Design review of a minibinder against a Chloroflexota DUF2795 protein

The starting design is a 94-residue minibinder that lays its second helix across the target, a DUF2795 domain-containing protein from a Chloroflexota bacterium. The structures here are computed, and all outcomes are inferred from them rather than measured.

Target sequence: MRLALPPGMQELDQSAVASQFVKDLVYPVAKADVLREAGEAKLADEIVASLQRLPERTFEDAADLTQALNDTA

Starting design: SARRRLRRAIRILRRRIQRFKRRIKRLKREVERKGLSALDRPVSILFGVVDNLELLYIALRRRTQPRAAARSARKLQRKLRAAIEALESVIAAA

This is the structural model for those sequences.
Amino acid sequence: MRLALPPGMQELDQSAVASQFVKDLVYPVAKADVLREAGEAKLADEIVASLQRLPERTFEDAADLTQALNDTA
Amino acid sequence: SARRRLRRAIRILRRRIQRFKRRIKRLKREVERKGLSALDRPVSILFGVVDNLELLYIALRRRTQPRAAARSARKLQRKLRAAIEALESVIAAA
């Protein structure tokens, strides 16, 4: 391989994919609907696992859901 | 005071997000100029990470318990900065 990729790029990729998914949801959204949408979008198992750790509540907007995901990590 | 420290942290984060955006845009132009298509995906990932930082910035402004958002933003900034620096180095050597 002639070009070396930055270390930790896979973790950053997962962060970027998760943020795009979160931005594309229609709010307000309950956890159950977040998980349903994640399944329909066929998100990677690692991202789905993170979403499963969310508290059982309704999220007001993308920032609310993002904060909740980071609080559970 | 805690409120003054929080307002300062919010201002710093906003400025850093704008600086990250400018650095990544420069990387994108260099990747295009040098024809380094293998780096298109890494550059796209960096823009997505900045989007995550923007969401944390909004969350930081809205929450009564901002410590978790601030910790997450600091961790993500460090990883993003390291990745940008690594990518800059790869592009310069190409």
């Amino acid at each position: 391989m002639r070009l070396a990729l930055p270390p930790g790029m896979q973790e950053l990729d997962q962060s970027a994919v998760a943020s795009q998914f979160v931005k594309d949801l229609v709010y307000p959204v309950a956890k159950a609907d977040v998980l349903r949408e994640a399944g329909e979008a066929k998100l990677a198992d690692e991202i789905v696992a993170s979403l499963q750790r969310l508290p059982e509540r309704t999220f007001e907007d993308a920032a609310d859901l993002t904060q909740a995901l980071n609080d559970t990590a | 005071s805690a409120r003054r420290r929080l307002r300062r942290a919010i201002r710093i984060l906003r400025r850093r997000i704008q600086r990250f955006k400018r650095r990544i845009k420069r990387l994108k132009r260099e990747v295009e100029r040098k024809g380094l298509s293998a780096l298109d995906r890494p550059v796209s990932i960096l823009f997505g990470v900045v989007d995550n930082l923007e969401l944390l910035y909004i969350a930081l402004r809205r929450r009564t318990q901002p410590r978790a958002a601030a910790r997450s933003a600091r961790k993500l900034q460090r990883k993003l900065r390291a990745a940008i620096e690594a990518l800059e180095s790869v592009i310069a050597a190409a």

Along that helix, binder Pro42, Ile45 and Val49 cover the target's nonpolar Leu5, Met9 and Leu12, while Asn52 meets target Ser15 and Ser19. Binder Leu55, Leu56, Ile58 and Ala59 rest on the target helix running from Ala62 to Asn70. Salt bridges join binder Arg41, Asp51, Arg62 and third-helix Lys79 to target Asp13, Lys23, Asp61 and Glu11, respectively. Each variant changes binder residues in the template, the best design so far, and is compared with it.

Consider isoleucine 45 to methionine with leucine 76 to alanine, which greatly worsens predicted binding. Ile45 lies against target Met9, Leu12 and Asp13, and third-helix Leu76 grazes target Leu12 and Ser15. The variant cannot be placed on the target with confidence, so its contacts offer no explanation.

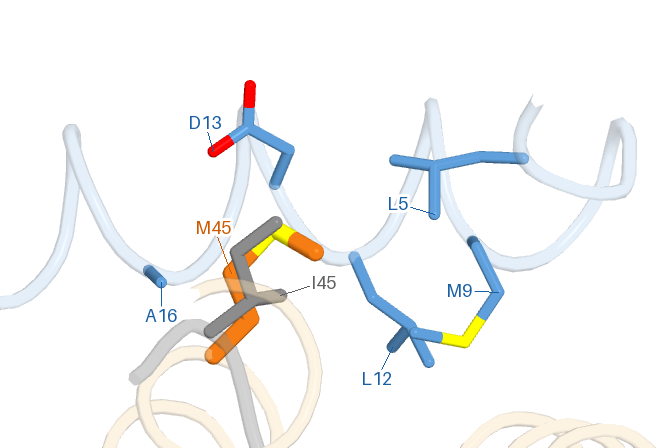
Isoleucine 45 to methionine near target Met9, Leu12 and Asp13, with the old side chain gray, the new one orange and target residues blue. In every panel, a dashed line is a polar contact in that particular model; the text goes by what most predictions agree on, which may be fewer bonds.

Leucine 36 to tyrosine, proline 42 to glutamate, aspartate 51 to asparagine and arginine 62 to isoleucine: a much worse predicted binder. Asn51 trades the salt bridge to target Lys23 for a hydrogen bond to Ser19, and Ile62 gives up the bridge to target Asp61. Glu42 puts a charge against the target's nonpolar Leu5 and Met9, while loop residue Tyr36 makes no lasting contact. Lost charge pairs and misplaced charge could both contribute.

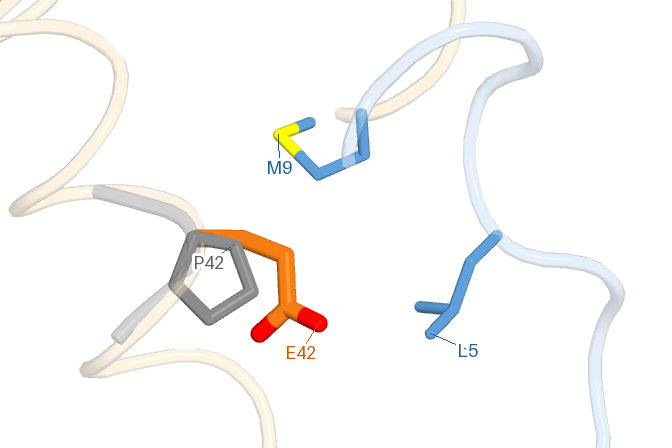
Proline 42 to glutamate beside target Leu5 and Met9.

Under the variant with leucine 46 to phenylalanine and asparagine 52 to histidine, interaction with the target is predicted to be strongly favoured. Leu46 only brushes target Met9 and Leu12, whereas the larger Phe46 settles against Met9, plausibly burying more nonpolar surface. His52 keeps asparagine's hydrogen bond to target Ser15 and contact with Ser19. The credit cannot be divided here, and both changes enter the template.

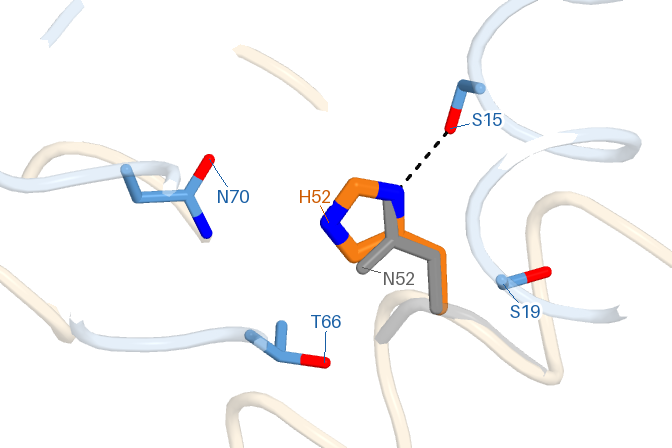
Asparagine 52 to histidine among target Ser15, Ser19, Thr66 and Asn70.

The predicted affinity conferred by leucine 55 to tryptophan and leucine 56 to threonine trails the template's by far. Trp55 adds target Ala63 to leucine's contacts with Ala62 and Thr66, while Thr56 exchanges packing on target Thr66 for a hydrogen bond to Asn70. Binder Gly48 loses its backbone hydrogen bond to target Ser19 as His52 gains one, suggesting that the bulky indole may shift the helix.

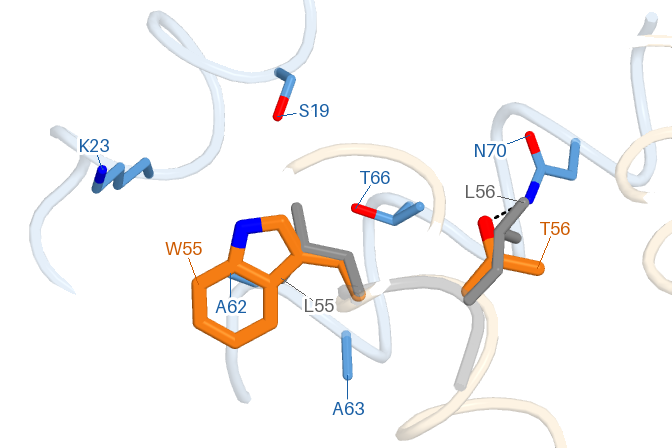
Leucine 55 to tryptophan and leucine 56 to threonine near target Ala62, Ala63, Thr66 and Asn70.

Consider isoleucine 45 to serine with histidine 52 to serine, which sharply weakens modelled binding. Ser45 hydrogen bonds to target Asp13 but gives up the packing on Met9 and Leu12, and Ser52 hardly reaches target Ser15 or Ser19. The small side chains probably leave gaps that the new hydrogen bond cannot offset. The template stands.

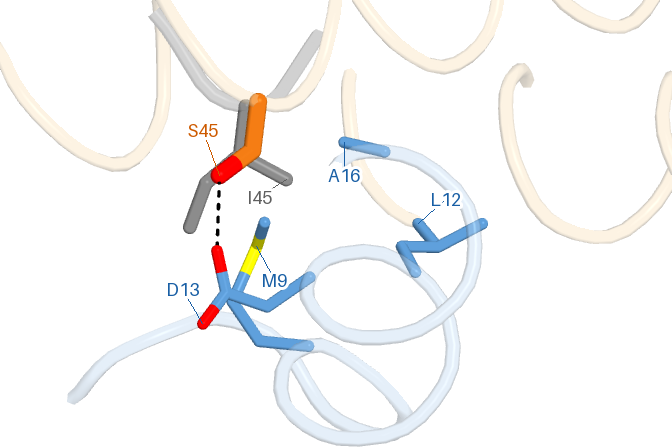
Isoleucine 45 to serine beside target Met9, Leu12, Asp13 and Ala16.

Glycine 48 to threonine and valine 90 to leucine: a far poorer binder in the prediction. Thr48 meets target Ala16 in place of glycine's backbone hydrogen bond to Ser19. In the third helix, Leu90 reaches target Leu3 where valine only skims Ala4. Glycine may allow a close approach that a side chain obstructs, though it is not changed alone.

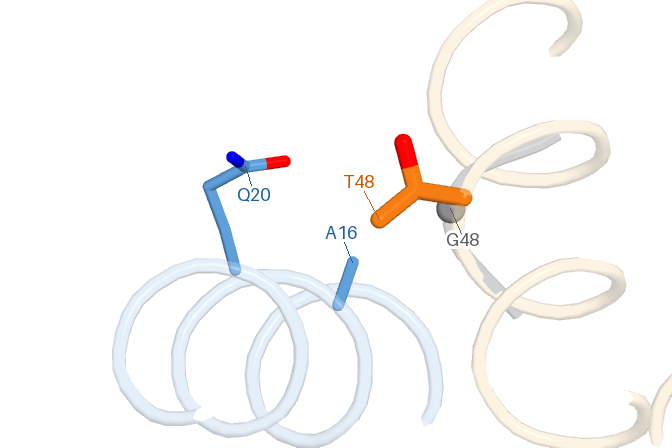
Glycine 48 to threonine near target Ala16 and Gln20.

With leucine 36 to alanine, isoleucine 45 to valine, leucine 55 to alanine and alanine 83 to glutamine, the modelled interaction is heavily disfavoured. Val45 keeps isoleucine's partners, but Ala55 loses target Ala62 and retains only Thr66. Third-helix Gln83 brings a polar group against target Gly8, Met9 and Leu12, where alanine has little contact, and position 36 stays uninvolved. Thinner packing and crowding by glutamine are both plausible costs.

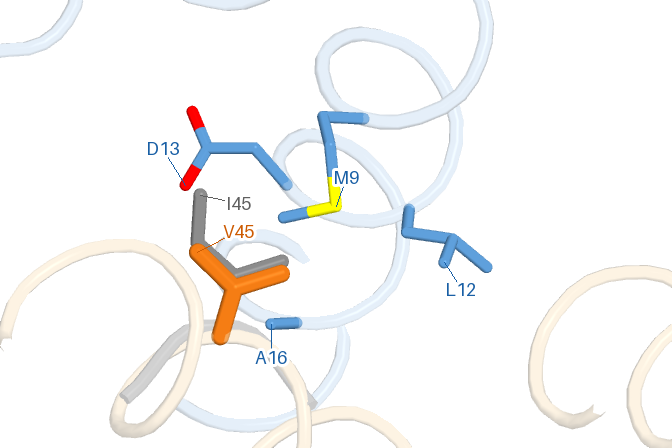
Isoleucine 45 to valine beside target Met9, Leu12, Asp13 and Ala16.

The expected affinity with isoleucine 45 to leucine, arginine 62 to asparagine, glutamine 65 to glutamate and alanine 94 to glutamine falls far below the template's. Leu45 loses target Leu12, and Asn62 cannot replace the salt bridge to target Asp61. Glu65, in the loop after the second helix, brings a like charge near target Asp71, while Gln94 makes no stable contact. Both packing and charge matching appear to suffer.

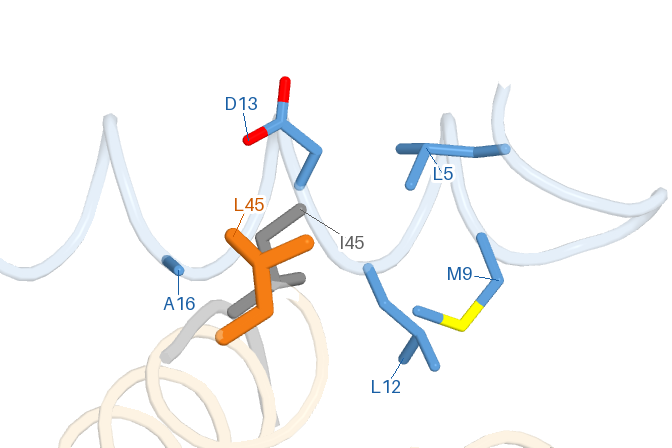
Isoleucine 45 to leucine among target Leu5, Met9, Leu12 and Asp13.

Consider proline 42 to phenylalanine with glutamine 65 to lysine, which improves predicted binding. In this template Pro42 contacts only target Leu5, whereas Phe42 spans Leu5 and Met9. Gln65 lightly touches target Gln67 and Asp71, but Lys65 makes a backbone hydrogen bond to the former and a salt bridge to the latter. Either added nonpolar cover or the charge pair could account for the gain, and both changes are carried forward.

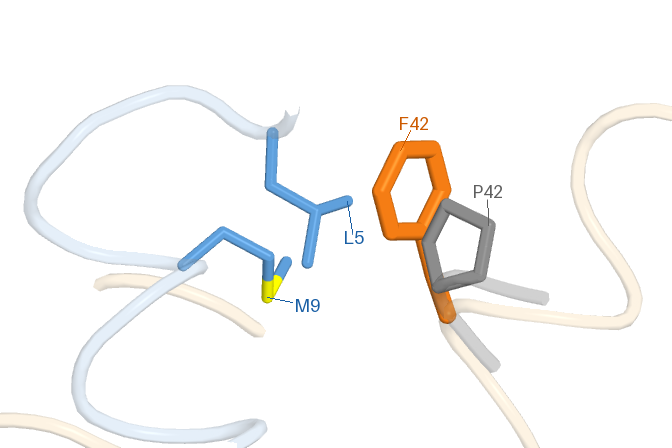
Proline 42 to phenylalanine beside target Leu5 and Met9.

Arginine 41 to lysine and phenylalanine 42 to methionine: essentially no change in predicted binding. Lys41 leaves arginine's contact with target Leu5 and only grazes Asp13, while Met42 keeps target Met9 but not Leu5. This suggests that another sizeable nonpolar residue can serve at 42. The template keeps Arg41 and Phe42.

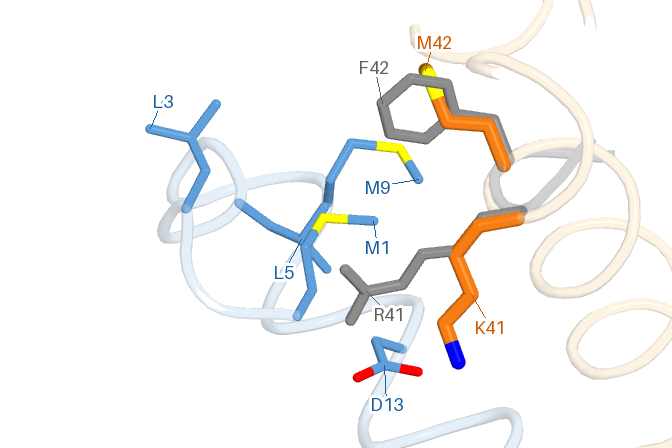
Phenylalanine 42 to methionine and arginine 41 to lysine near target Leu5, Met9 and Asp13.

Under arginine 8 to glutamate and histidine 52 to asparagine, interaction is predicted to be strongly disfavoured. Position 8, in the first helix, has no lasting target contact either way. In this template His52 hydrogen bonds to both target Ser15 and Asn70, whereas Asn52 keeps Ser15 and the Ser19 contact but loses Asn70. Histidine's reach between target helices likely matters, although the charge reversal could act indirectly.

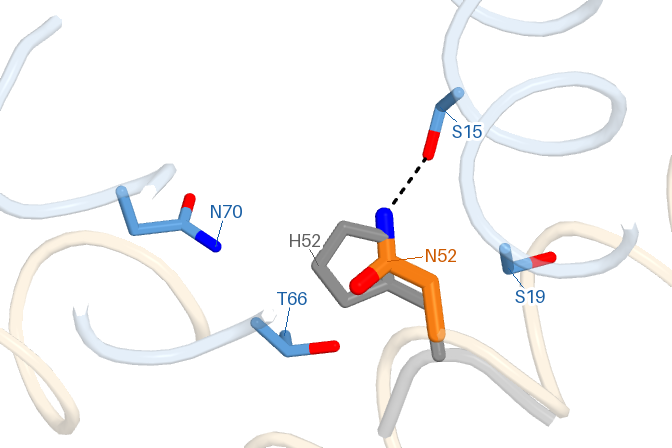
Histidine 52 to asparagine among target Ser15, Ser19, Thr66 and Asn70.

The computed affinity conferred by alanine 38 to glutamate and arginine 62 to valine trails the template's by a wide margin. Ala38, early in the second helix, only brushes target Arg2, and Glu38 finds no regular partner. Short, uncharged Val62 loses the salt bridge to target Asp61, the likelier cost.

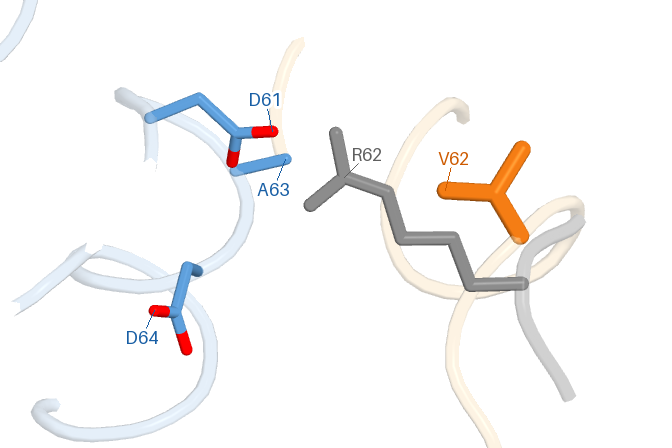
Arginine 62 to valine near target Asp61, Ala63 and Asp64.

Consider alanine 38 to glutamate with lysine 65 to arginine, which leaves predicted binding about where it is. Arg65 preserves the bonds to target Gln67 and Asp71 and adds packing on Gln67, but approaches the like charge of target Arg57. Glu38 again has no partner, and its apparent tolerance here points to Val62 as the previous variant's problem. Neither change is kept.

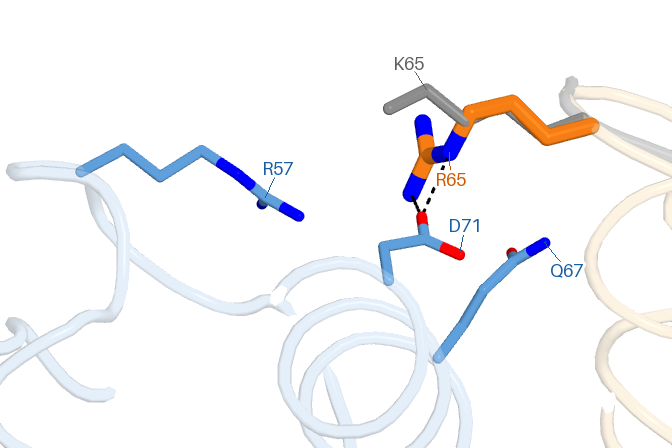
Lysine 65 to arginine among target Arg57, Gln67 and Asp71.

Isoleucine 12 to arginine, arginine 62 to lysine, alanine 69 to threonine and arginine 81 to glutamate: a better predicted binder. Lys62 maintains the salt bridge to target Asp61, Thr69 skims target Gln67 as alanine does, and positions 12 and 81 stay clear of the target. Binder His52 gains target Thr66 and Leu55 gains Ser19 and Lys23, while hydrogen bonds from His52 to Ser15 and Lys65 to Gln67 drop out. These shifts single out no cause, and all four changes join the template.

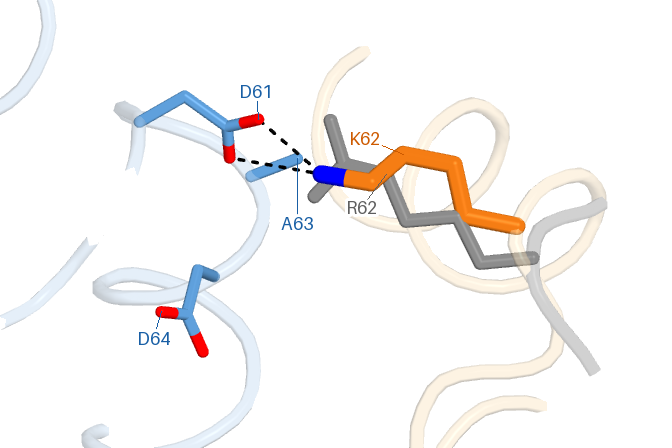
Arginine 62 to lysine near target Asp61, Ala63 and Asp64.

With glycine 48 to methionine, leucine 56 to histidine, lysine 65 to glutamate and serine 72 to valine, the predicted interaction is heavily disfavoured. Met48, like threonine, contacts target Ala16 and forfeits the backbone bond to Ser19. Glu65 loses the bridge to target Asp71. His56 hydrogen bonds to target Asn70 as binder His52 loses its own bond there, hinting at competition, while Val72 touches Asn70 as serine does. Any of these losses may contribute.

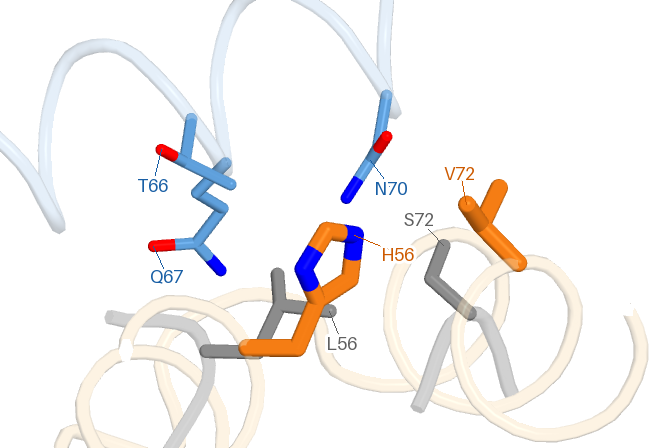
Leucine 56 to histidine and serine 72 to valine near target Thr66, Gln67 and Asn70.

The predicted affinity conferred by leucine 6 to alanine and isoleucine 91 to valine trails that of the template. Neither position has a lasting target contact before or after. Elsewhere, some packing on target Thr66 and Gln67 gives way to hydrogen bonds with Ser15 and Gln67, which does not readily explain the decline. The smaller side chains may loosen the binder's own fold.

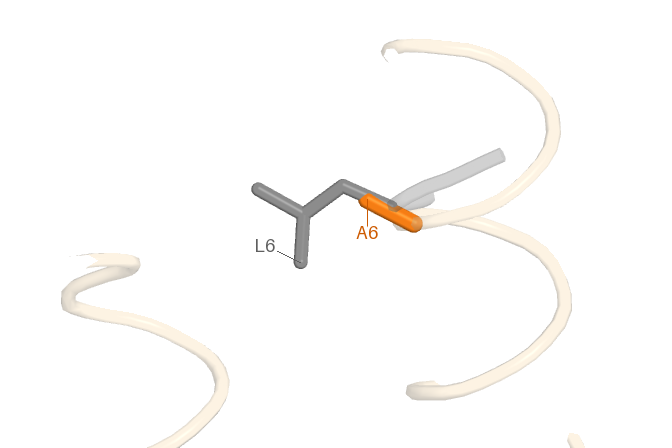
Leucine 6 to alanine, with no target residue close enough to be drawn.

The best design overall carries Arg12, Phe42, Phe46, His52, Lys62, Lys65, Thr69 and Glu81. It has a confidently modelled interface and is predicted to bind far better than the start.

Final design: SARRRLRRAIRRLRRRIQRFKRRIKRLKREVERKGLSALDRFVSIFFGVVDHLELLYIALRKRTKPRATARSARKLQRKLEAAIEALESVIAAA

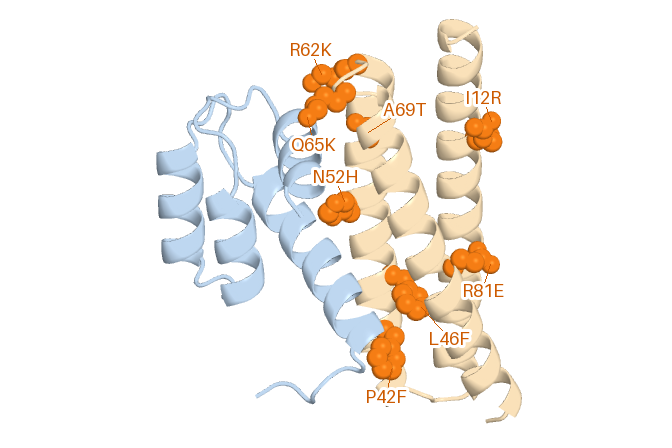
The final complex, with the target pale blue, the binder pale orange and side chains that differ from the start as orange spheres.

For this target, the predictions favour broad nonpolar cover of its Leu5, Met9 and Leu12, from phenylalanine or methionine at binder position 42, isoleucine at 45, phenylalanine at 46 and valine at 49. They favour glycine at 48 beside target Ser19, histidine at 52 reaching from target Ser15 to Asn70, and leucines at 55 and 56 against target Thr66. Around these, they prefer lysine or arginine at 62 and 65 for target Asp61 and Asp71, and the best design retains Asp51 for target Lys23 and Lys79 for target Glu11.

The predictions argue against replacing Ile45, adding a side chain at 48, shrinking 52, making 55 much larger or smaller, putting polar residues at 56, removing the positive charge at 62, or placing glutamate at 42 or 65. Trimming nonpolar residues away from the interface also calls for care. Because every variant combines changes, these preferences are firmest where several variants agree.